The binder covers a largely hydrophobic surface, bordered by lysines, on a DUF1858 domain-containing protein from an Acidobacteriota bacterium. All structures here are predicted, and each outcome is computed from the modelled interface rather than measured.

Target sequence: MGRTEKAAITPDTKVGSLLDNFPELEPVLMALSPKFEKLKNPVLRKTVAKVATLRQVAKVGAVPLPLLINELRRAAGMEDLELDTVNPADIAVPSWLNGARPVEAIDIRDDIDAGVQPISIVMKKLNTLNEGEILKVIAPFEPVPLIDLAKKKGFAVHLDKENDTGFMAVYFRKSE

Starting minibinder, 63 residues: DEELKEKYKEFKELAKEFKEFIKNNDFDMDPSDKLLFKIILSYLEDYAYYYGEELEEEEEEEQ

In silico complex, binder last:
């Protein structure tokens, strides 16, 4: 197998990709937290594996992210990853956000808690932005599919850490 | 086009199945399970929306 495709083990790696590329890591993952034994359930496996990243799994399993990632990497024969420098919330603020004010801020925390899907409302507002305008979204966790869709539609995205809370601030800017 | 319809159907069906799973296991969920399941359900439904939007755009372009 001389392919140049390399399977990565990073906070953004999906569980399904991990286990497809490194099936031998399933016991290693299970050993990191008893909560991961639930992945033996077929419904959980096919859903979690499809959409959950290692970052989300570490958070809900109450496993420090560096520990989870680097135990998996060591078991795969990889070098440790320095995660304090690759945390999305620690990424430097982009120039387009410095000194700029969002034209609107949407808080989707209550909607998600109520089982309502605000992605359609957020995308409609994104589509009304003029070039250079910024929308702020406050979410209870990283809204990965919303971010994926916004990037596909041409928006620049930045996640900000909110040091005094358990929520995420996500900034979207229409790019040309 | 056929791929978009399959992805849309897949995520819609996964979301339905996962909602039923949550309902059937609600009595045995601790706080970390509830957080994970809320995240997973949100992602499944949002990806269904994602692929539904792609299908709607294709219909508009044909007009």
């Amino acid at each position: 197998m001389g392919r140049t495709e390399k399977a990565a083990i990073t906070p953004d790696t999906k569980v399904g990709s991990l286990l497809d590329n490194f099936p031998e890591l399933e016991p290693v993952l299970m050993a990191l937290s008893p909560k991961f034994e639930k992945l033996k359930n077929p419904v959980l496996r096919k859903t979690v594996a499809k959409v959950a990243t290692l970052r989300q799994v570490a958070k809900v399993g109450a496993v420090p992210l560096p520990l989870l990632i680097n135990e998996l990497r060591r078991a795969a024969g990889m070098e440790d990853l320095e995660l304090d420098t690759v945390n999305p919330a620690d990424i430097a603020v982009p120039s387009w956000l410095n000194g700029a004010r969002p034209v609107e801020a949407i808080d989707i925390r209550d909607d998600i808690d109520a089982g309502v899907q605000p992605i359609s409302i957020v995308m409609k507002k994104l589509n009304t932005l003029n070039e250079g305008e910024i929308l702020k979204v406050i979410a209870p966790f990283e809204p990965v599919p919303l971010i994926d869709l916004a990037k596909k539609k041409g928006f620049a995205v930045h996640l900000d850490k909110e040091n005094d809370t358990g929520f995420m601030a996500v900034y979207f800017r229409k790019s040309e | 086009d056929e791929e978009l319809k399959e992805k849309y159907k897949e995520f819609k069906e996964l979301a339905k199945e996962f909602k039923e799973f949550i309902k059937n296991n609600d009595f045995d969920m601790d706080p970390s399970d509830k957080l994970l399941f809320k995240i997973i359900l949100s992602y499944l439904e949002d990806y269904a929306y994602y692929y539904g939007e792609e299908l709607e755009e294709e219909e508009e372009e044909e007009q």

The binder's first helix lies along target V43, L44, K46, T47 and K50. Its second spans target V51, the F141–P145 segment, I119 and L149. Each mutant is compared with the parent sequence, the best design up to that point.

F11→E/S32→E/D46→Q/Y50→M ranks lower than the starting design. Binder E11 replaces aromatic packing against target K50 with a salt bridge, but neighbouring binder E10 loses its own bridge to that lysine. E32 only grazes target K35, and Q46 gives up target I119 as M50 picks it up. The first helix may have sacrificed packing merely to relocate a charge pair.

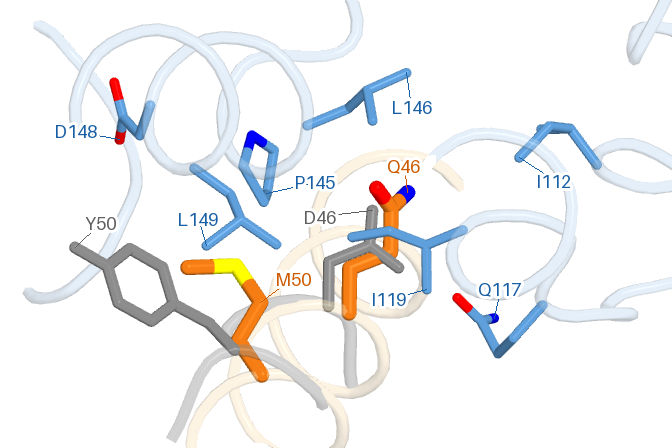
D46→Q/Y50→M near target I119, P145 and L149, with old side chains gray, new ones orange and target residues blue. These views use one predicted model apiece and draw its polar contacts as dashes; the text follows the consensus of the predictions, so the two can differ.

F37→Y/L44→M is expected to hurt. Binder Y37 rests on target L44 as phenylalanine does, while binder M44 keeps target T47 but loses V51. Flexible methionine plausibly fills this spot less well than branched leucine.

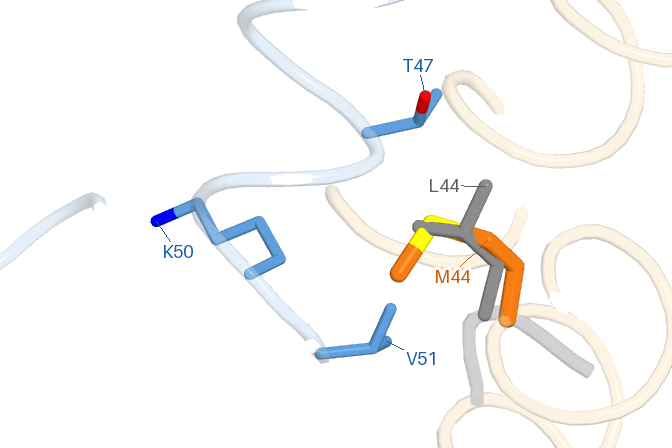
L44→M beside target T47, K50 and V51.

F11→Y/Y43→Q leaves the ranking about unchanged. Y11 preserves a ring against target K50. Q43 sheds packing on target F141, P143 and V144, and hydrogen-bonds to the backbone of target V51 instead of E142. The ring at binder position 43 thus appears replaceable despite its broad contacts.

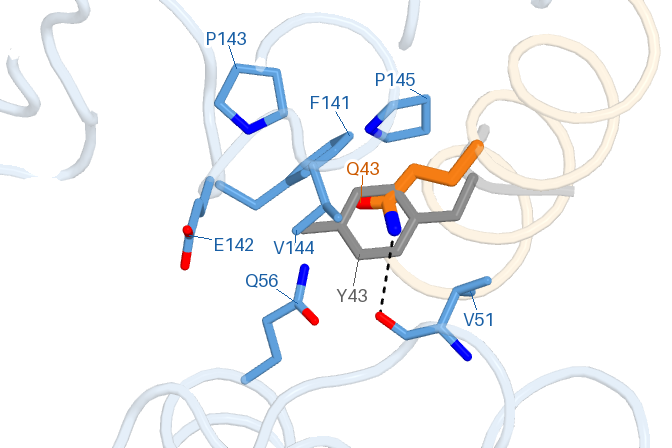
Y43→Q among target V51, Q56 and F141–P145.

F21→Y/S32→G/E45→Q/Y50→I ranks about level with the parent sequence. Binder I50 reaches target I119 and P145 as well as L149, and Q45 settles against target Q117. Y21 retains target V43 and L44 but loses N41, and G32 has no lasting partner. The added packing brings no net benefit in this combination.

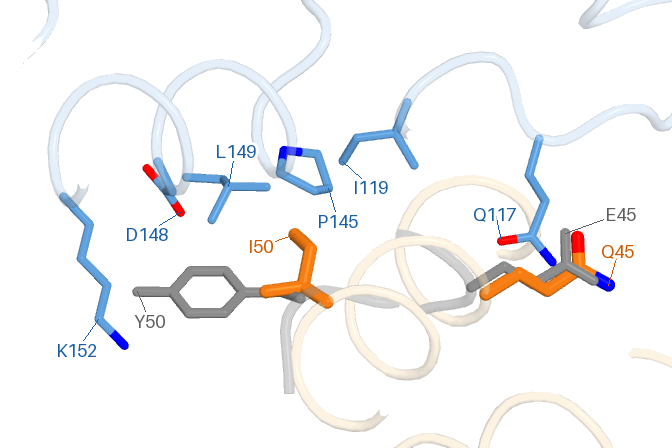
E45→Q/Y50→I with target Q117, I119, P145 and L149.

S32→T/I40→K/Y47→E/E57→A is expected to be a far weaker binder. It cannot be placed reliably on the target, so only the old contacts offer clues. Binder I40 sits on target V51 and A52, while Y47 covers target V51 and P145 and hydrogen-bonds to D148. Charge at these nonpolar contacts is a likelier cause than the changes at binder positions 32 and 57, which lack stable partners.

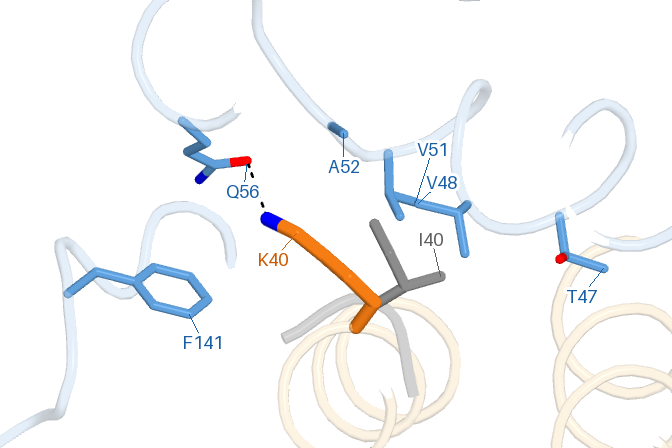
I40→K with target V48, V51 and A52.

L35→M/F37→L makes little difference to the ranking. Binder position 35 stays unengaged, and the smaller L37 only brushes target L44. Elsewhere, binder F18 gains target V43 and binder Y51 hydrogen-bonds to target K152, perhaps compensating.

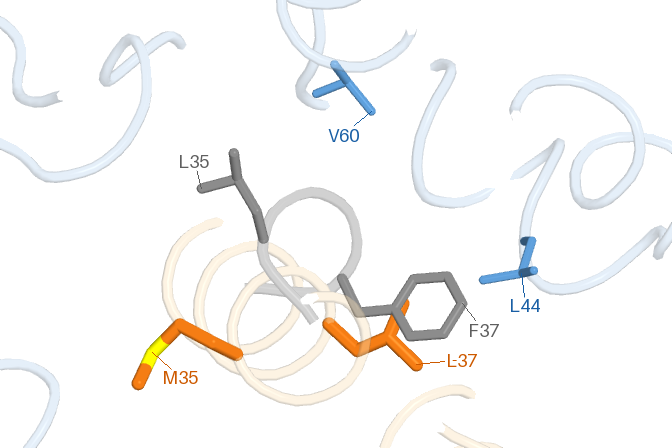
L35→M/F37→L near target L44 and V60.

With E17→K/F18→M/F21→R/D33→L, the design ranks lower. Salt bridges from binder E17 and D33 to target K46 and K38 disappear, and neither M18 nor R21 reaches target L44, although binder F27 now does. Removing acids and adding bases probably suits this lysine-rich edge poorly, and thinner packing may add to the cost.

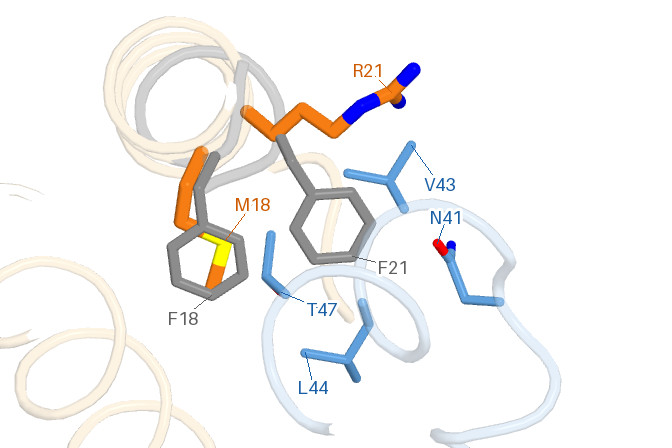
F18→M/F21→R facing target N41, V43, L44 and T47.

F18→I/F21→N/S42→I/Y43→F ranks far lower, and its bound position is too uncertain to interpret. The substitutions remove both first-helix rings covering target L44, add bulk beside target F141, and delete the hydroxyl available to the backbone of target E142. Any of these could contribute.

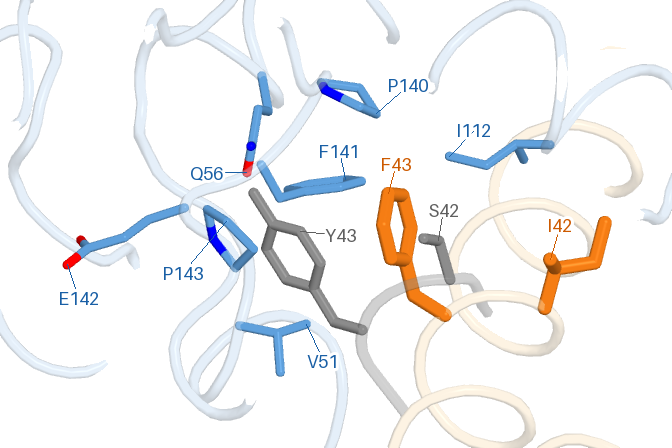
S42→I/Y43→F near target I112, F141 and E142.

F21→L/Y43→H is expected neither to help nor to hurt. L21 still covers target V43 and L44, suggesting that an aliphatic side chain can serve there. H43 keeps most of the tyrosine's packing and its bond to the backbone of target E142, and adds a hydrogen bond to target Q56.

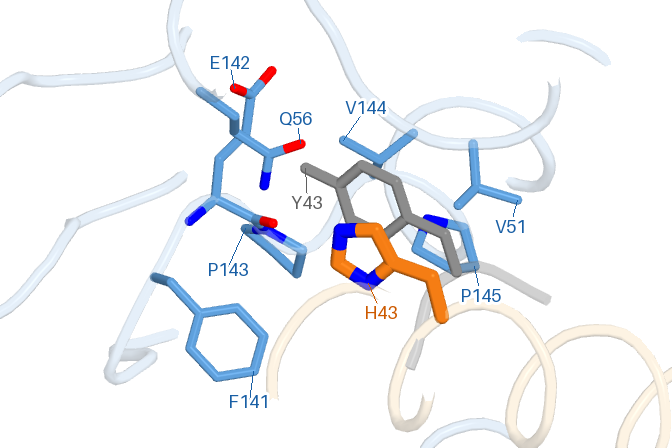
Y43→H among target V51, Q56, F141 and E142.

F18→K/L36→M is expected to be a weaker binder. M36 meets target V60 just as leucine does. K18 hydrogen-bonds to target T47 but leaves L44, and its charge beside a hydrophobic patch seems the more likely liability.

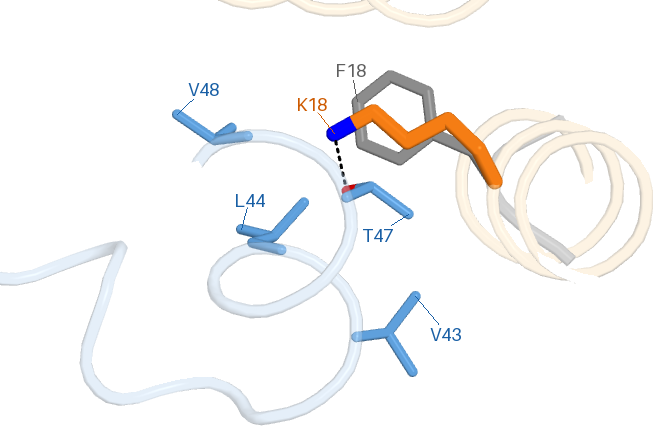
F18→K beside target V43, L44, T47 and V48.

D33→E/Y43→K ranks below the parent sequence. E33 preserves the salt bridge to target K38. K43 hydrogen-bonds to target Q56 and the V51 backbone but loses the target's E142–P145 stretch, and binder Y47 loses its bond to target D148. Despite gains elsewhere, lysine appears a poorer fit here than glutamine or histidine.

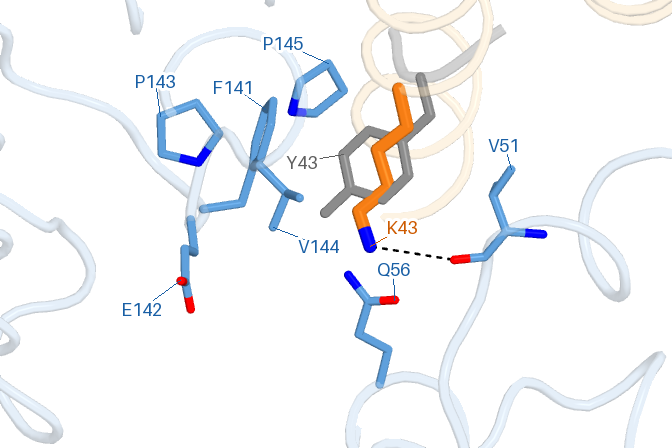
Y43→K with target V51, Q56 and F141–P145.

For F21→I/I40→N/Y50→H/E57→Q, the expectation is a much weaker binder. No dependable complex emerges. Binder I40 again gives way to a polar residue where it had packed on target V51 and A52, which suggests a need for hydrophobicity, although the accompanying substitutions prevent firm attribution.

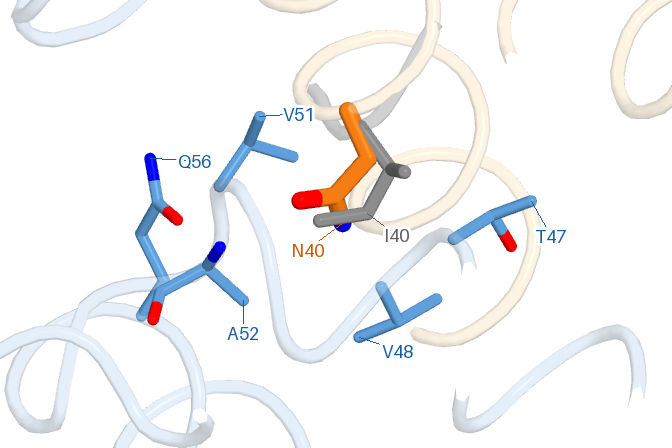
I40→N with target V48, V51, A52 and Q56.

Y49→D/E57→D ranks about the same, so the starting design remains the parent sequence. D49 loses the ring's packing on target I119 and S120, and D57 stays unengaged. New hydrogen bonds, from binder K38 to the backbone of target D113 and from binder E45 to target Q117, may offset the loss.

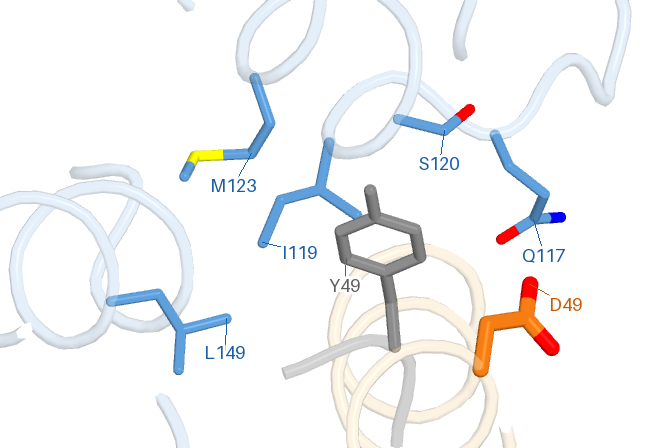
Y49→D near target Q117, I119 and S120.

F18→L/F37→Y ranks higher and becomes the parent sequence. L18 keeps target T47 but releases L44, which binder Y37 still covers, and the backbone of binder E45 gains a hydrogen bond to target Q117. The contacts do not readily explain the gain, since Y37 and that bond also occur in the lower-ranked F37→Y/L44→M mutant.

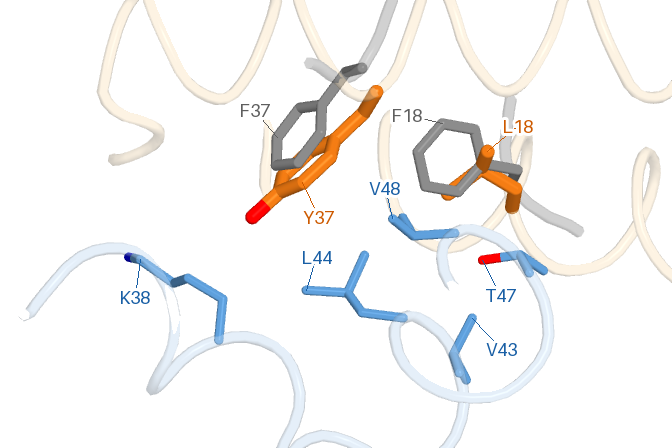
F18→L/F37→Y around target L44, T47 and V48.

L36→F/I39→F/Y43→E/Y50→I is expected to be a stronger binder still, and is carried forward. Where L36 touches only target V60, F36 also reaches target V48, Q56, V57 and F141. F39 extends from target F141 to I112, P140 and P143. E43 gives up much of the tyrosine's packing but lies on target P143 and P145 and hydrogen-bonds to the V144 backbone, a natural role for a carboxylate. I50 keeps target L149 and trades K153 for I119 and P145. The new rings plausibly fill space around target F141, though no substitution is tested alone.

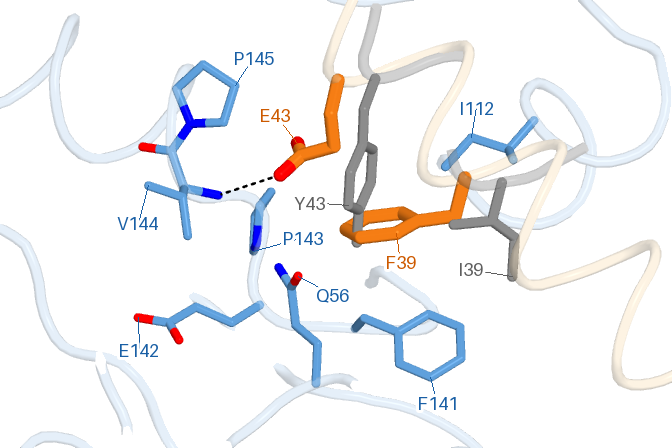
I39→F/Y43→E against target I112 and F141–P145.

F36→M/K38→I/D46→E/Y49→F is expected to hurt relative to this new parent sequence. M36 retains only target V60 and F141. Binder I38 exchanges a salt bridge and hydrogen bond with target D113 for packing on I112. E46 bonds to the backbone of target I119 instead of to Q117, and F49 loses target S120. Reduced packing at binder position 36 and the broken charge pair are plausible causes.

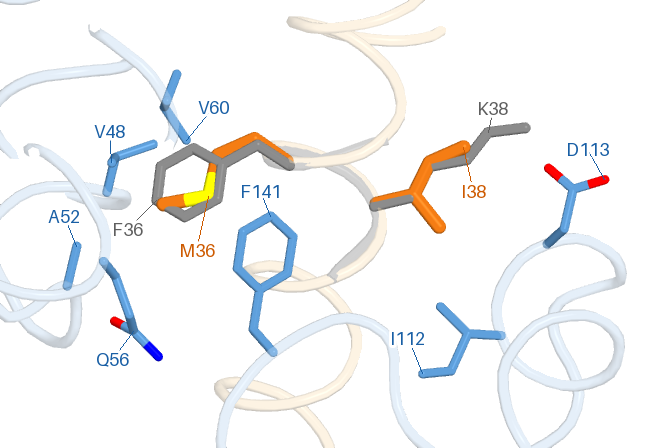
F36→M/K38→I near target V60, I112, D113 and F141.

K12→R/E60→A has no appreciable effect on rank and is not retained. Neither binder position engages the target before or after, although binder S42 gains contact with target I112.

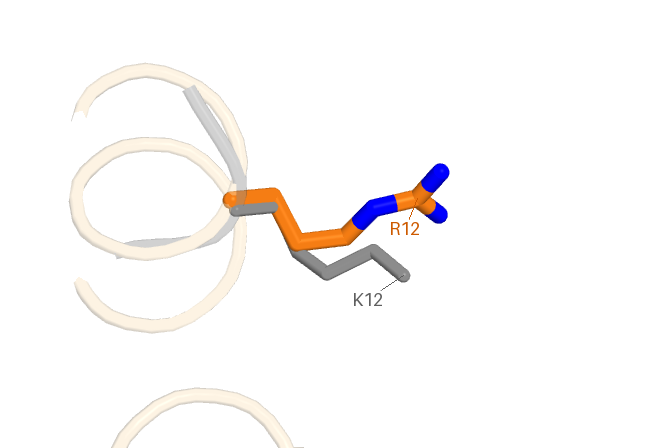
K12→R, with no target residue near enough to be drawn.

The best design overall carries F18→L/L36→F/F37→Y/I39→F/Y43→E/Y50→I. It ranks far higher than the start, and its interface is predicted with confidence.

Final sequence: DEELKEKYKEFKELAKELKEFIKNNDFDMDPSDKLFYKFILSELEDYAYIYGEELEEEEEEEQ

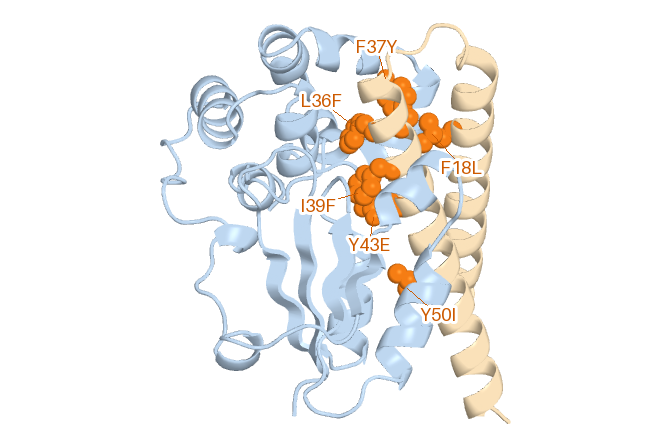
The final complex, with the target pale blue, the binder pale orange and side chains that differ from the start as orange spheres.

The predictions favor a hydrophobic second helix, with aromatic residues at binder positions 36 and 39 around target F141, branched aliphatic residues at 40 and 44 and tyrosine at 47 against target V51, and a nonpolar side chain at 50 over target I119, P145 and L149. Binder position 43 accommodates tyrosine, glutamine, histidine or glutamate, each hydrogen-bonding to the target backbone. Binder L18, Y37 and a sizeable hydrophobic residue at 21 cover the target's V43–V48 patch. Around this core, the favored design pairs binder acids at 10, 17 and 33 with target lysines, and binder K38 with target D113. Judging from mutants with several substitutions at once, the predictions disfavor polar residues at binder position 40, lysine at 18 or 43, and the loss of these peripheral salt bridges.